# Edits to a minibinder against a DUF309 protein

The target is a DUF309 domain-containing protein from Acidobacteriota.

Target sequence: MNDSEFVRAVERCEFPKESFHHRDHIRLAWIYLRQCDRGEAERRMADTIRRFAAHHGVTDKYHETITLAWMRLVAHALAQAPDAALQDLVGRVPSLLDKNAIAEYYSDAVLQSDAAKSAWAEPDKRPLP

Starting binder sequence: QPLPLEHEVIEEKIKDENGKEVPVWRVAAIYEDEDGNLFLKTTIYFFDNERDGKKEETVERIN

Predicted structure:
């Protein structure tokens, strides 16, 4: 599935929910950040993931702070290598594939909070790059 | 983590302990420490439902 087909499938909620994993989240972030500035890419990501969760009846699974934190991490990596293909970006920064990497920035207390789930929360351990 | 000197990323399927094929990304990278020691770090990242976001990693000094 090429990048255009992938994005369309996710945005139309046609991508299989059971197949949408962390690497797919990172791929989507990488695509949006290549297409538009960070502010626009963040809005698109949040809207797409919220709609995907709502379509599959798991709206309570949406986490705004985690979603946007990953956008910040991918954006930082891409800023260091603006033309990187996804696999090259991951090769340069393997932690992008480590779903637990945000624990370097956020405590469990913040991530579990309703506040962080519904709106952006600043990291409480280390600043995001 | 400093930038690796070299890296390779391969998307593949491997068999788990039950013989089930699971999707992974294999990342092999060479790092140099401040003393000039070279390390091959090989990390397998899992993306199946049971292991999403988990990894297995080996590190081997190569010089």
């Amino acid at each position: 599935m090429n990048d255009s087909e992938f994005v369309r499938a996710v945005e139309r909620c046609e991508f299989p929910k059971e197949s949408f994993h962390h690497r797919d989240h990172i791929r989507l972030a990488w695509i949006y950040l290549r297409q538009c500035d960070r502010g626009e890419a963040e809005r698109r990501m949040a809207d797409t993931i919220r709609r995907f969760a709502a379509h599959h009846g798991v709206t309570d699974k949406y986490h705004e702070t985690i979603t946007l934190a990953w956008m910040r991490l991918v954006a930082h990596a891409l800023a260091q290598a603006p033309d990187a293909a996804l696999q090259d970006l991951v090769g340069r920064v393997p932690s992008l594939l480590d779903k637990n990497a945000i624990a370097e920035y956020y405590s469990d207390a913040v991530l579990q909070s309703d506040a962080a789930k519904s709106a952006w929360a600043e990291p409480d351990k280390r600043p995001l790059p | 983590q400093p930038l690796p000197l070299e890296h390779e990323v391969i998307e593949e399927k491997i068999k788990d302990e039950n013989g089930k094929e699971v999707p992974v990304w294999r990342v092999a990278a060479i790092y140099e420490d401040e003393d000039g020691n070279l390390f091959l770090k090989t990390t397998i990242y899992f993306f199946d439902n049971e292991r999403d976001g988990k990894k297995e990693e080996t590190v081997e000094r190569i010089n």

All structures and binding effects described here are computed estimates that await experimental confirmation.

1. With F47M, the binder is predicted to bind the target less readily. F47, in a binder loop, packs against target R23 and L97 and hydrogen-bonds through its backbone to target H21. Methionine keeps the bond and the R23 contact but loses L97, and binder N49 gains packing on H21. A flexible chain probably fills this space less well than a flat ring.

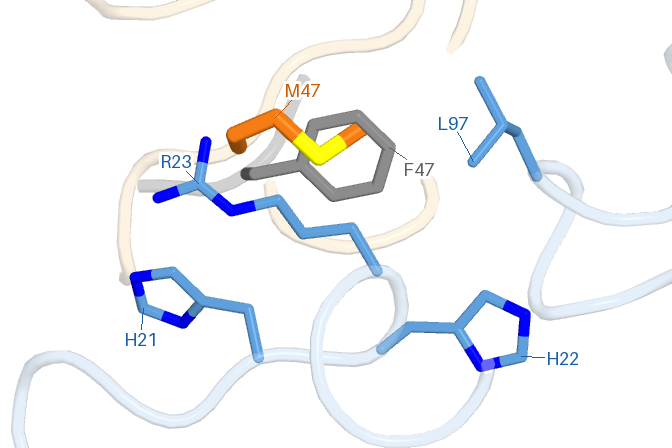
F47M beside target H21, H22, R23 and L97, with the old side chain in gray, the new one in orange and target residues in blue. Dashes in these pictures mark polar contacts in a single prediction; the discussion ignores those that don't recur across predictions.

2. The D48N+G53W variant is set against the current lead, still the starting design, and its predicted binding is far inferior. Binder loop residues D48 and G53 only graze the target, at H21 and L97–N100 respectively, yet the variant has no reliable pose. Tryptophan may not fit where glycine lay, though the edits are not tested separately.

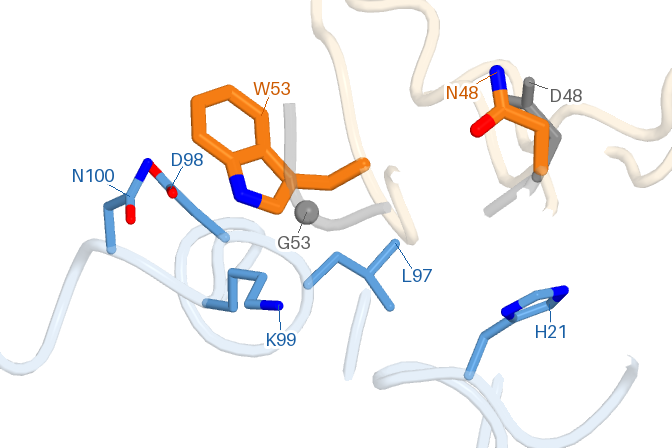
G53W and D48N with target H21, L97, D98, K99 and N100.

3. When P4K+F47W is introduced, predicted binding is weakened. In the binder's N-terminal loop, K4 replaces proline's packing on target R92 with hydrogen bonding to the backbone of G91 and R92. Packing on R92 also passes from binder L3 to H7. W47, like methionine, keeps target H21 and R23 but loses L97, so a larger ring does not appear to fit better, although either edit could be responsible.

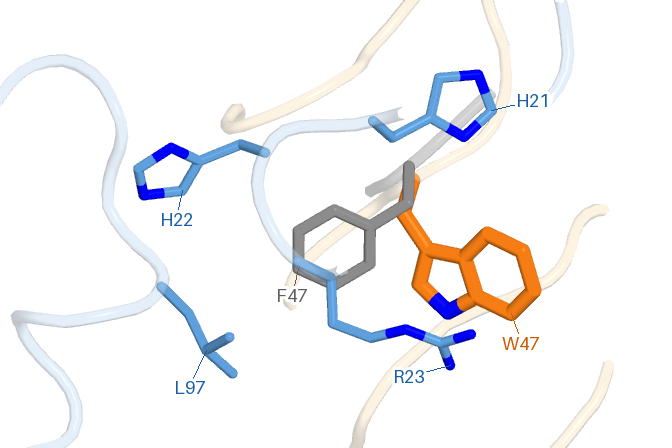
F47W with target H21, H22, R23 and L97.

4. According to the model, W25R likely diminishes binding greatly. W25, on the binder's second strand, spreads its ring across target R23, L86, Q87, V90 and L97. With arginine, no dependable pose emerges. A positive charge is presumably ill suited to a largely nonpolar patch that already has an arginine at its edge.

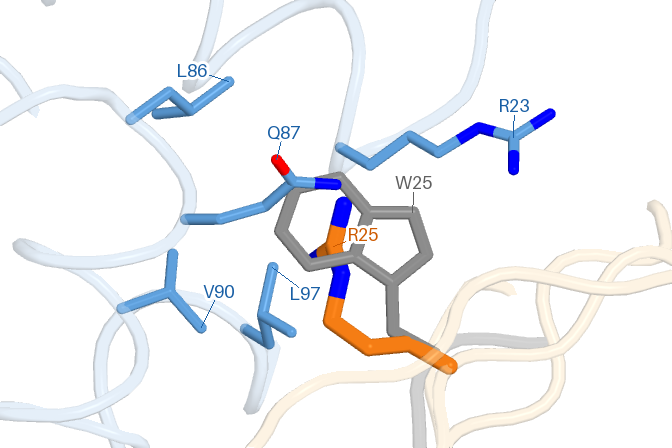
W25R, overlaid on the earlier design's pose, with target R23, L86, Q87, V90 and L97.

5. Carrying F39Y+Y45F, the binder is expected to bind more readily, and this design becomes the current lead. Both edits lie on the third strand, where position 39 makes no lasting target contact with either residue. F45 gives up tyrosine's hydrogen bond to the backbone of target P94 but still packs on P94, L97 and D98. The ring may matter more than the hydroxyl, though the gain cannot be assigned to one edit.

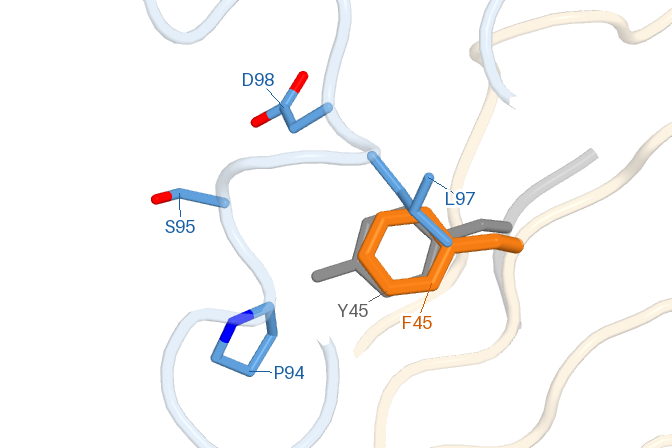
Y45F with target P94, S95, L97 and D98.

6. Compared with the current lead, Y31K shows far poorer computed binding. Y31, on the binder's second strand, only brushes target P94, and lysine makes no stable contact. So small a change at the interface does not explain the drop; the tyrosine may instead support the binder's own structure.

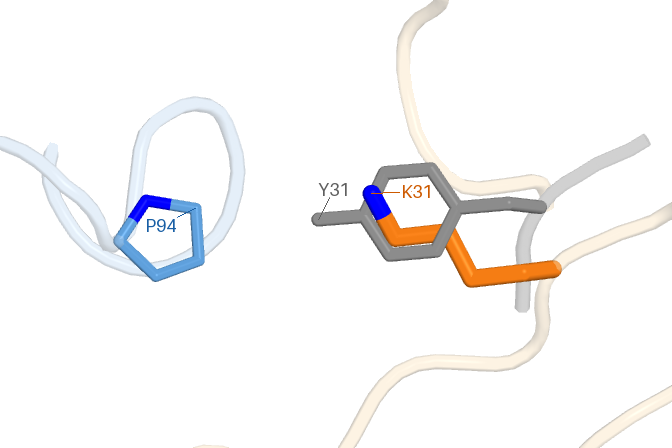
Y31K with target P94.

7. Introducing A29G improves predicted binding, and the edit is carried forward. Neither alanine nor glycine at this second-strand position touches the target consistently, so the contacts leave the gain unexplained.

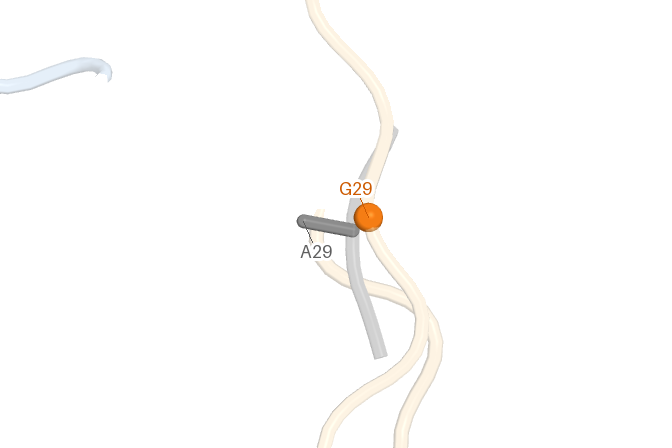
A29G, with no target residue near enough to be drawn.

8. The model indicates that V9F likely reduces binding. In the current lead, V9 on the first strand packs against target Q87. Phenylalanine reaches V90 as well, but binder W25 loses its packing on target L86, Q87 and V90. The added bulk seems to come at the tryptophan's expense.

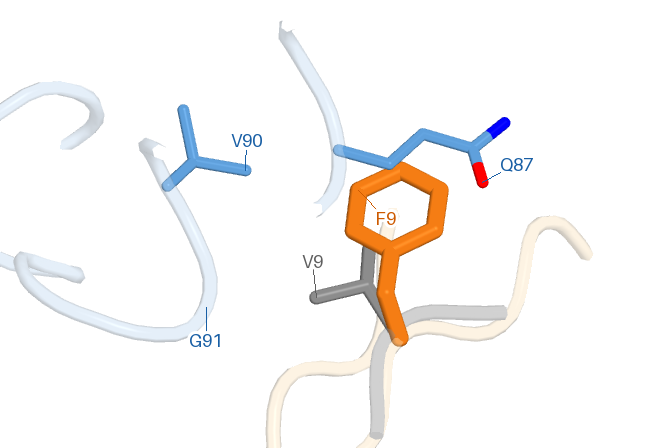
V9F with target Q87, V90 and G91.

9. With P4A+Y31R, the binder is predicted to bind much less readily. Alanine loses proline's packing on target R92, as does the neighboring binder L3, and binder N49 loses its hydrogen bond to the backbone of target E18. R31 merely skims target G91, R92 and P94. Both the lost packing and the removal of Y31 could contribute.

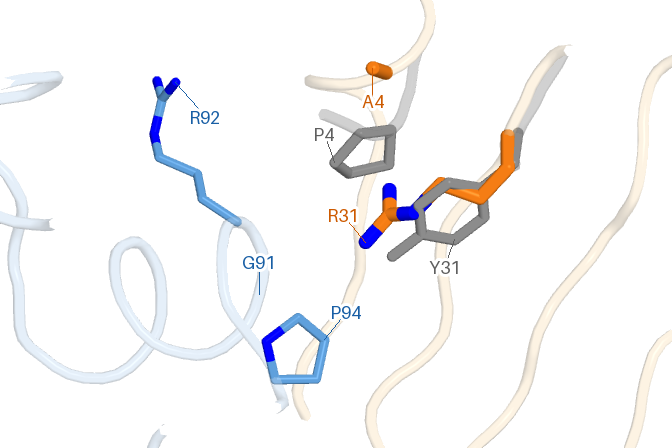
Y31R and P4A with target G91, R92 and P94.

10. Set against the current lead, D52P has superior predicted binding and takes its place. D52, in a binder loop, packed on target H21, hydrogen-bonded to the H22 backbone and formed a salt bridge with K99. Proline only grazes K99. Binder N49 also loses its bond to target H21, and W25 its packing on R23, while F47 gains packing on H21 and V9 on V90. Proline may stiffen the loop in a shape that seats F47 better, outweighing the lost polar contacts.

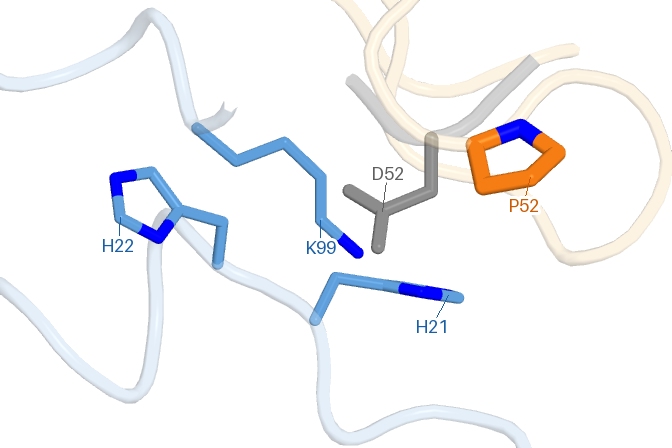
D52P with target H21, H22 and K99.

11. When H7F+V9I is introduced on the first strand, modelled binding is greatly weakened. F7 still packs on target D88 and G91 but cannot form histidine's hydrogen bond to D88. I9 adds G91 to valine's contacts with target Q87 and V90. Binder W25 regains target R23 but loses L86, and binder V27 loses V90. The missing bond and crowding at position 9 are both plausible causes.

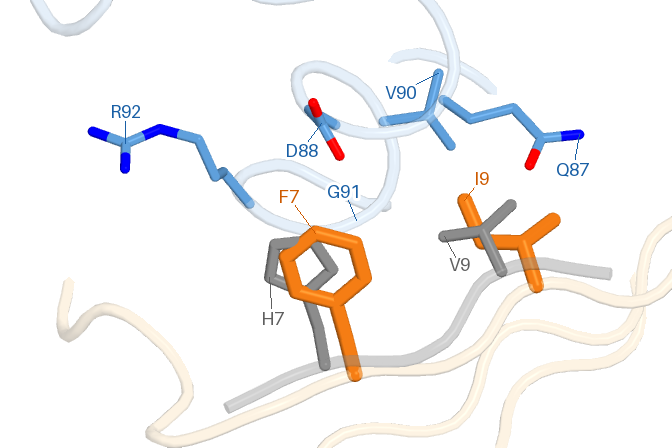
H7F and V9I with target Q87, D88, V90, G91 and R92.

12. By the model's estimate, N49K+K55R likely diminishes binding sharply. In the lead, loop residue N49 hydrogen-bonds to the backbone of target E18, and K55 on the fourth strand forms a salt bridge with target D98. The variant adopts a different pose, with K49 making no persistent contact and R55 bonding to the target's V90 backbone and packing on G91. Keeping the positive charge does not preserve the salt bridge in this pair of edits.

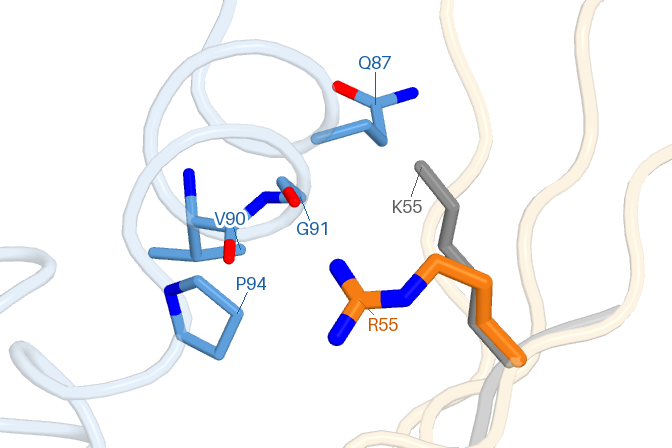
K55R, with the old binder overlaid on the new pose, near target Q87, V90, G91 and P94.

13. Bearing F47Y+D48N, the binder is expected to bind less readily. Y47 still packs on target H21, H22 and R23, but loses the backbone bond to H21 and trades packing on L97 for a hydrogen bond to that residue's backbone. Binder V27 loses target V90, while N48, like aspartate, only brushes H21. Every replacement tried for F47 loses the L97 packing, which suggests that this contact matters.

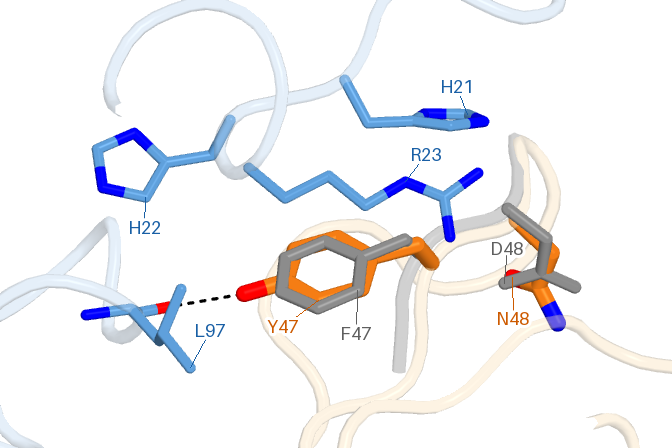
F47Y and D48N with target H21, H22, R23 and L97.

14. The L3M+H7L variant is computed to bind far more poorly than the current lead. Binder L3 packed on target R92, and H7 lay against D88 and G91; the variant cannot be placed with confidence. As in design 11, a nonpolar residue removes the possibility of a side-chain hydrogen bond to D88, though again a second edit is present.

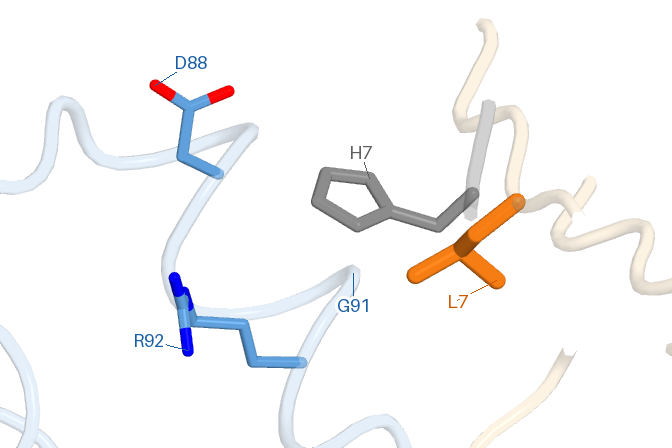
H7L with target D88, G91 and R92.

15. Adding Y31M+K55R weakens predicted binding severely. The binder shifts to another pose, where M31 packs on target A85 in place of tyrosine's light contact with G91 and P94, and R55 leaves target D98 for G91. Both designs containing K55R change pose, but replacing Y31 was already costly in design 6, so the cause is unresolved.

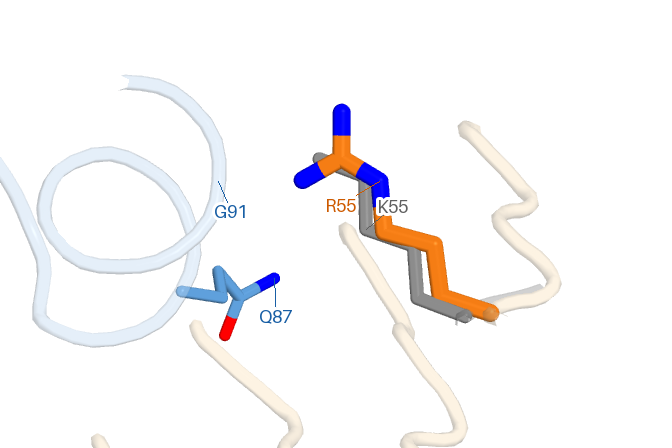
K55R, with the old binder overlaid on the new pose, near target Q87 and G91.

16. The model suggests that Q1W+F45M greatly diminishes binding. In the lead, the binder's terminal Q1 hydrogen-bonds to target S95, and F45 rests on target P94, L97 and D98. The variant yields no trustworthy pose. Methionine may cover this surface less well than a ring, but Q1W could also be responsible.

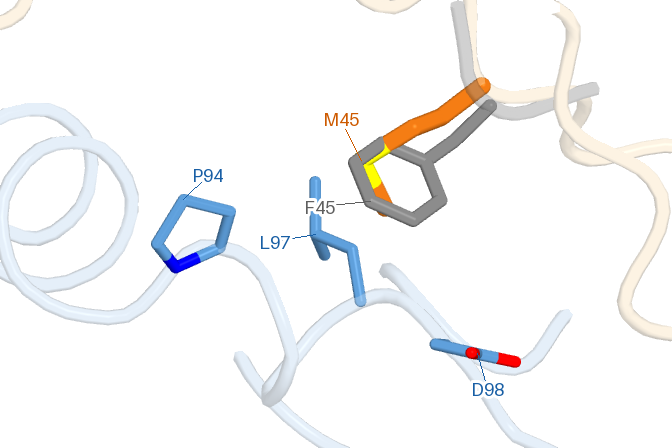
F45M, overlaid on the earlier design's pose, with target P94, L97 and D98.

The best design overall is design 10, which carries A29G+F39Y+Y45F+D52P. It is predicted to bind far better than the starting design, with a confidently modelled interface.

Final binder sequence: QPLPLEHEVIEEKIKDENGKEVPVWRVAGIYEDEDGNLYLKTTIFFFDNERPGKKEETVERIN

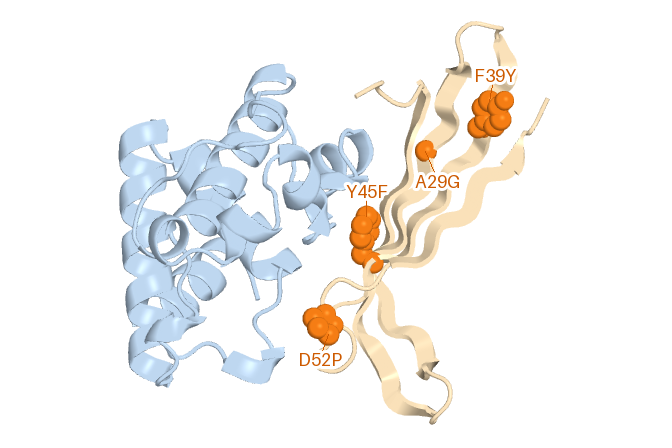
The final complex, with the target in pale blue, the binder in pale orange and side chains that differ from the start as orange spheres.

For this target, the predictions favor a nonpolar center built from binder W25 over target L86, Q87, V90 and L97, F45 over P94, L97 and D98, and F47 between H21–R23 and L97. Alongside these rings, they favor compact valines at binder positions 9 and 27, and L3 and P4 against target R92. Around the edge, they favor keeping the polar pairings of binder H7 with target D88, K55 with D98, N49 with the E18 backbone and Q1 with S95, although these were only altered in paired edits. Proline at 52, glycine at 29 and tyrosine at 31 are preferred despite little or no target contact.

The predictions disfavor arginine in place of W25, added bulk at 9, and any tested replacement of F47 or Y31. With less certainty, they also argue against a nonpolar residue at 7, methionine at 45, a large side chain at 53 and arginine at 55.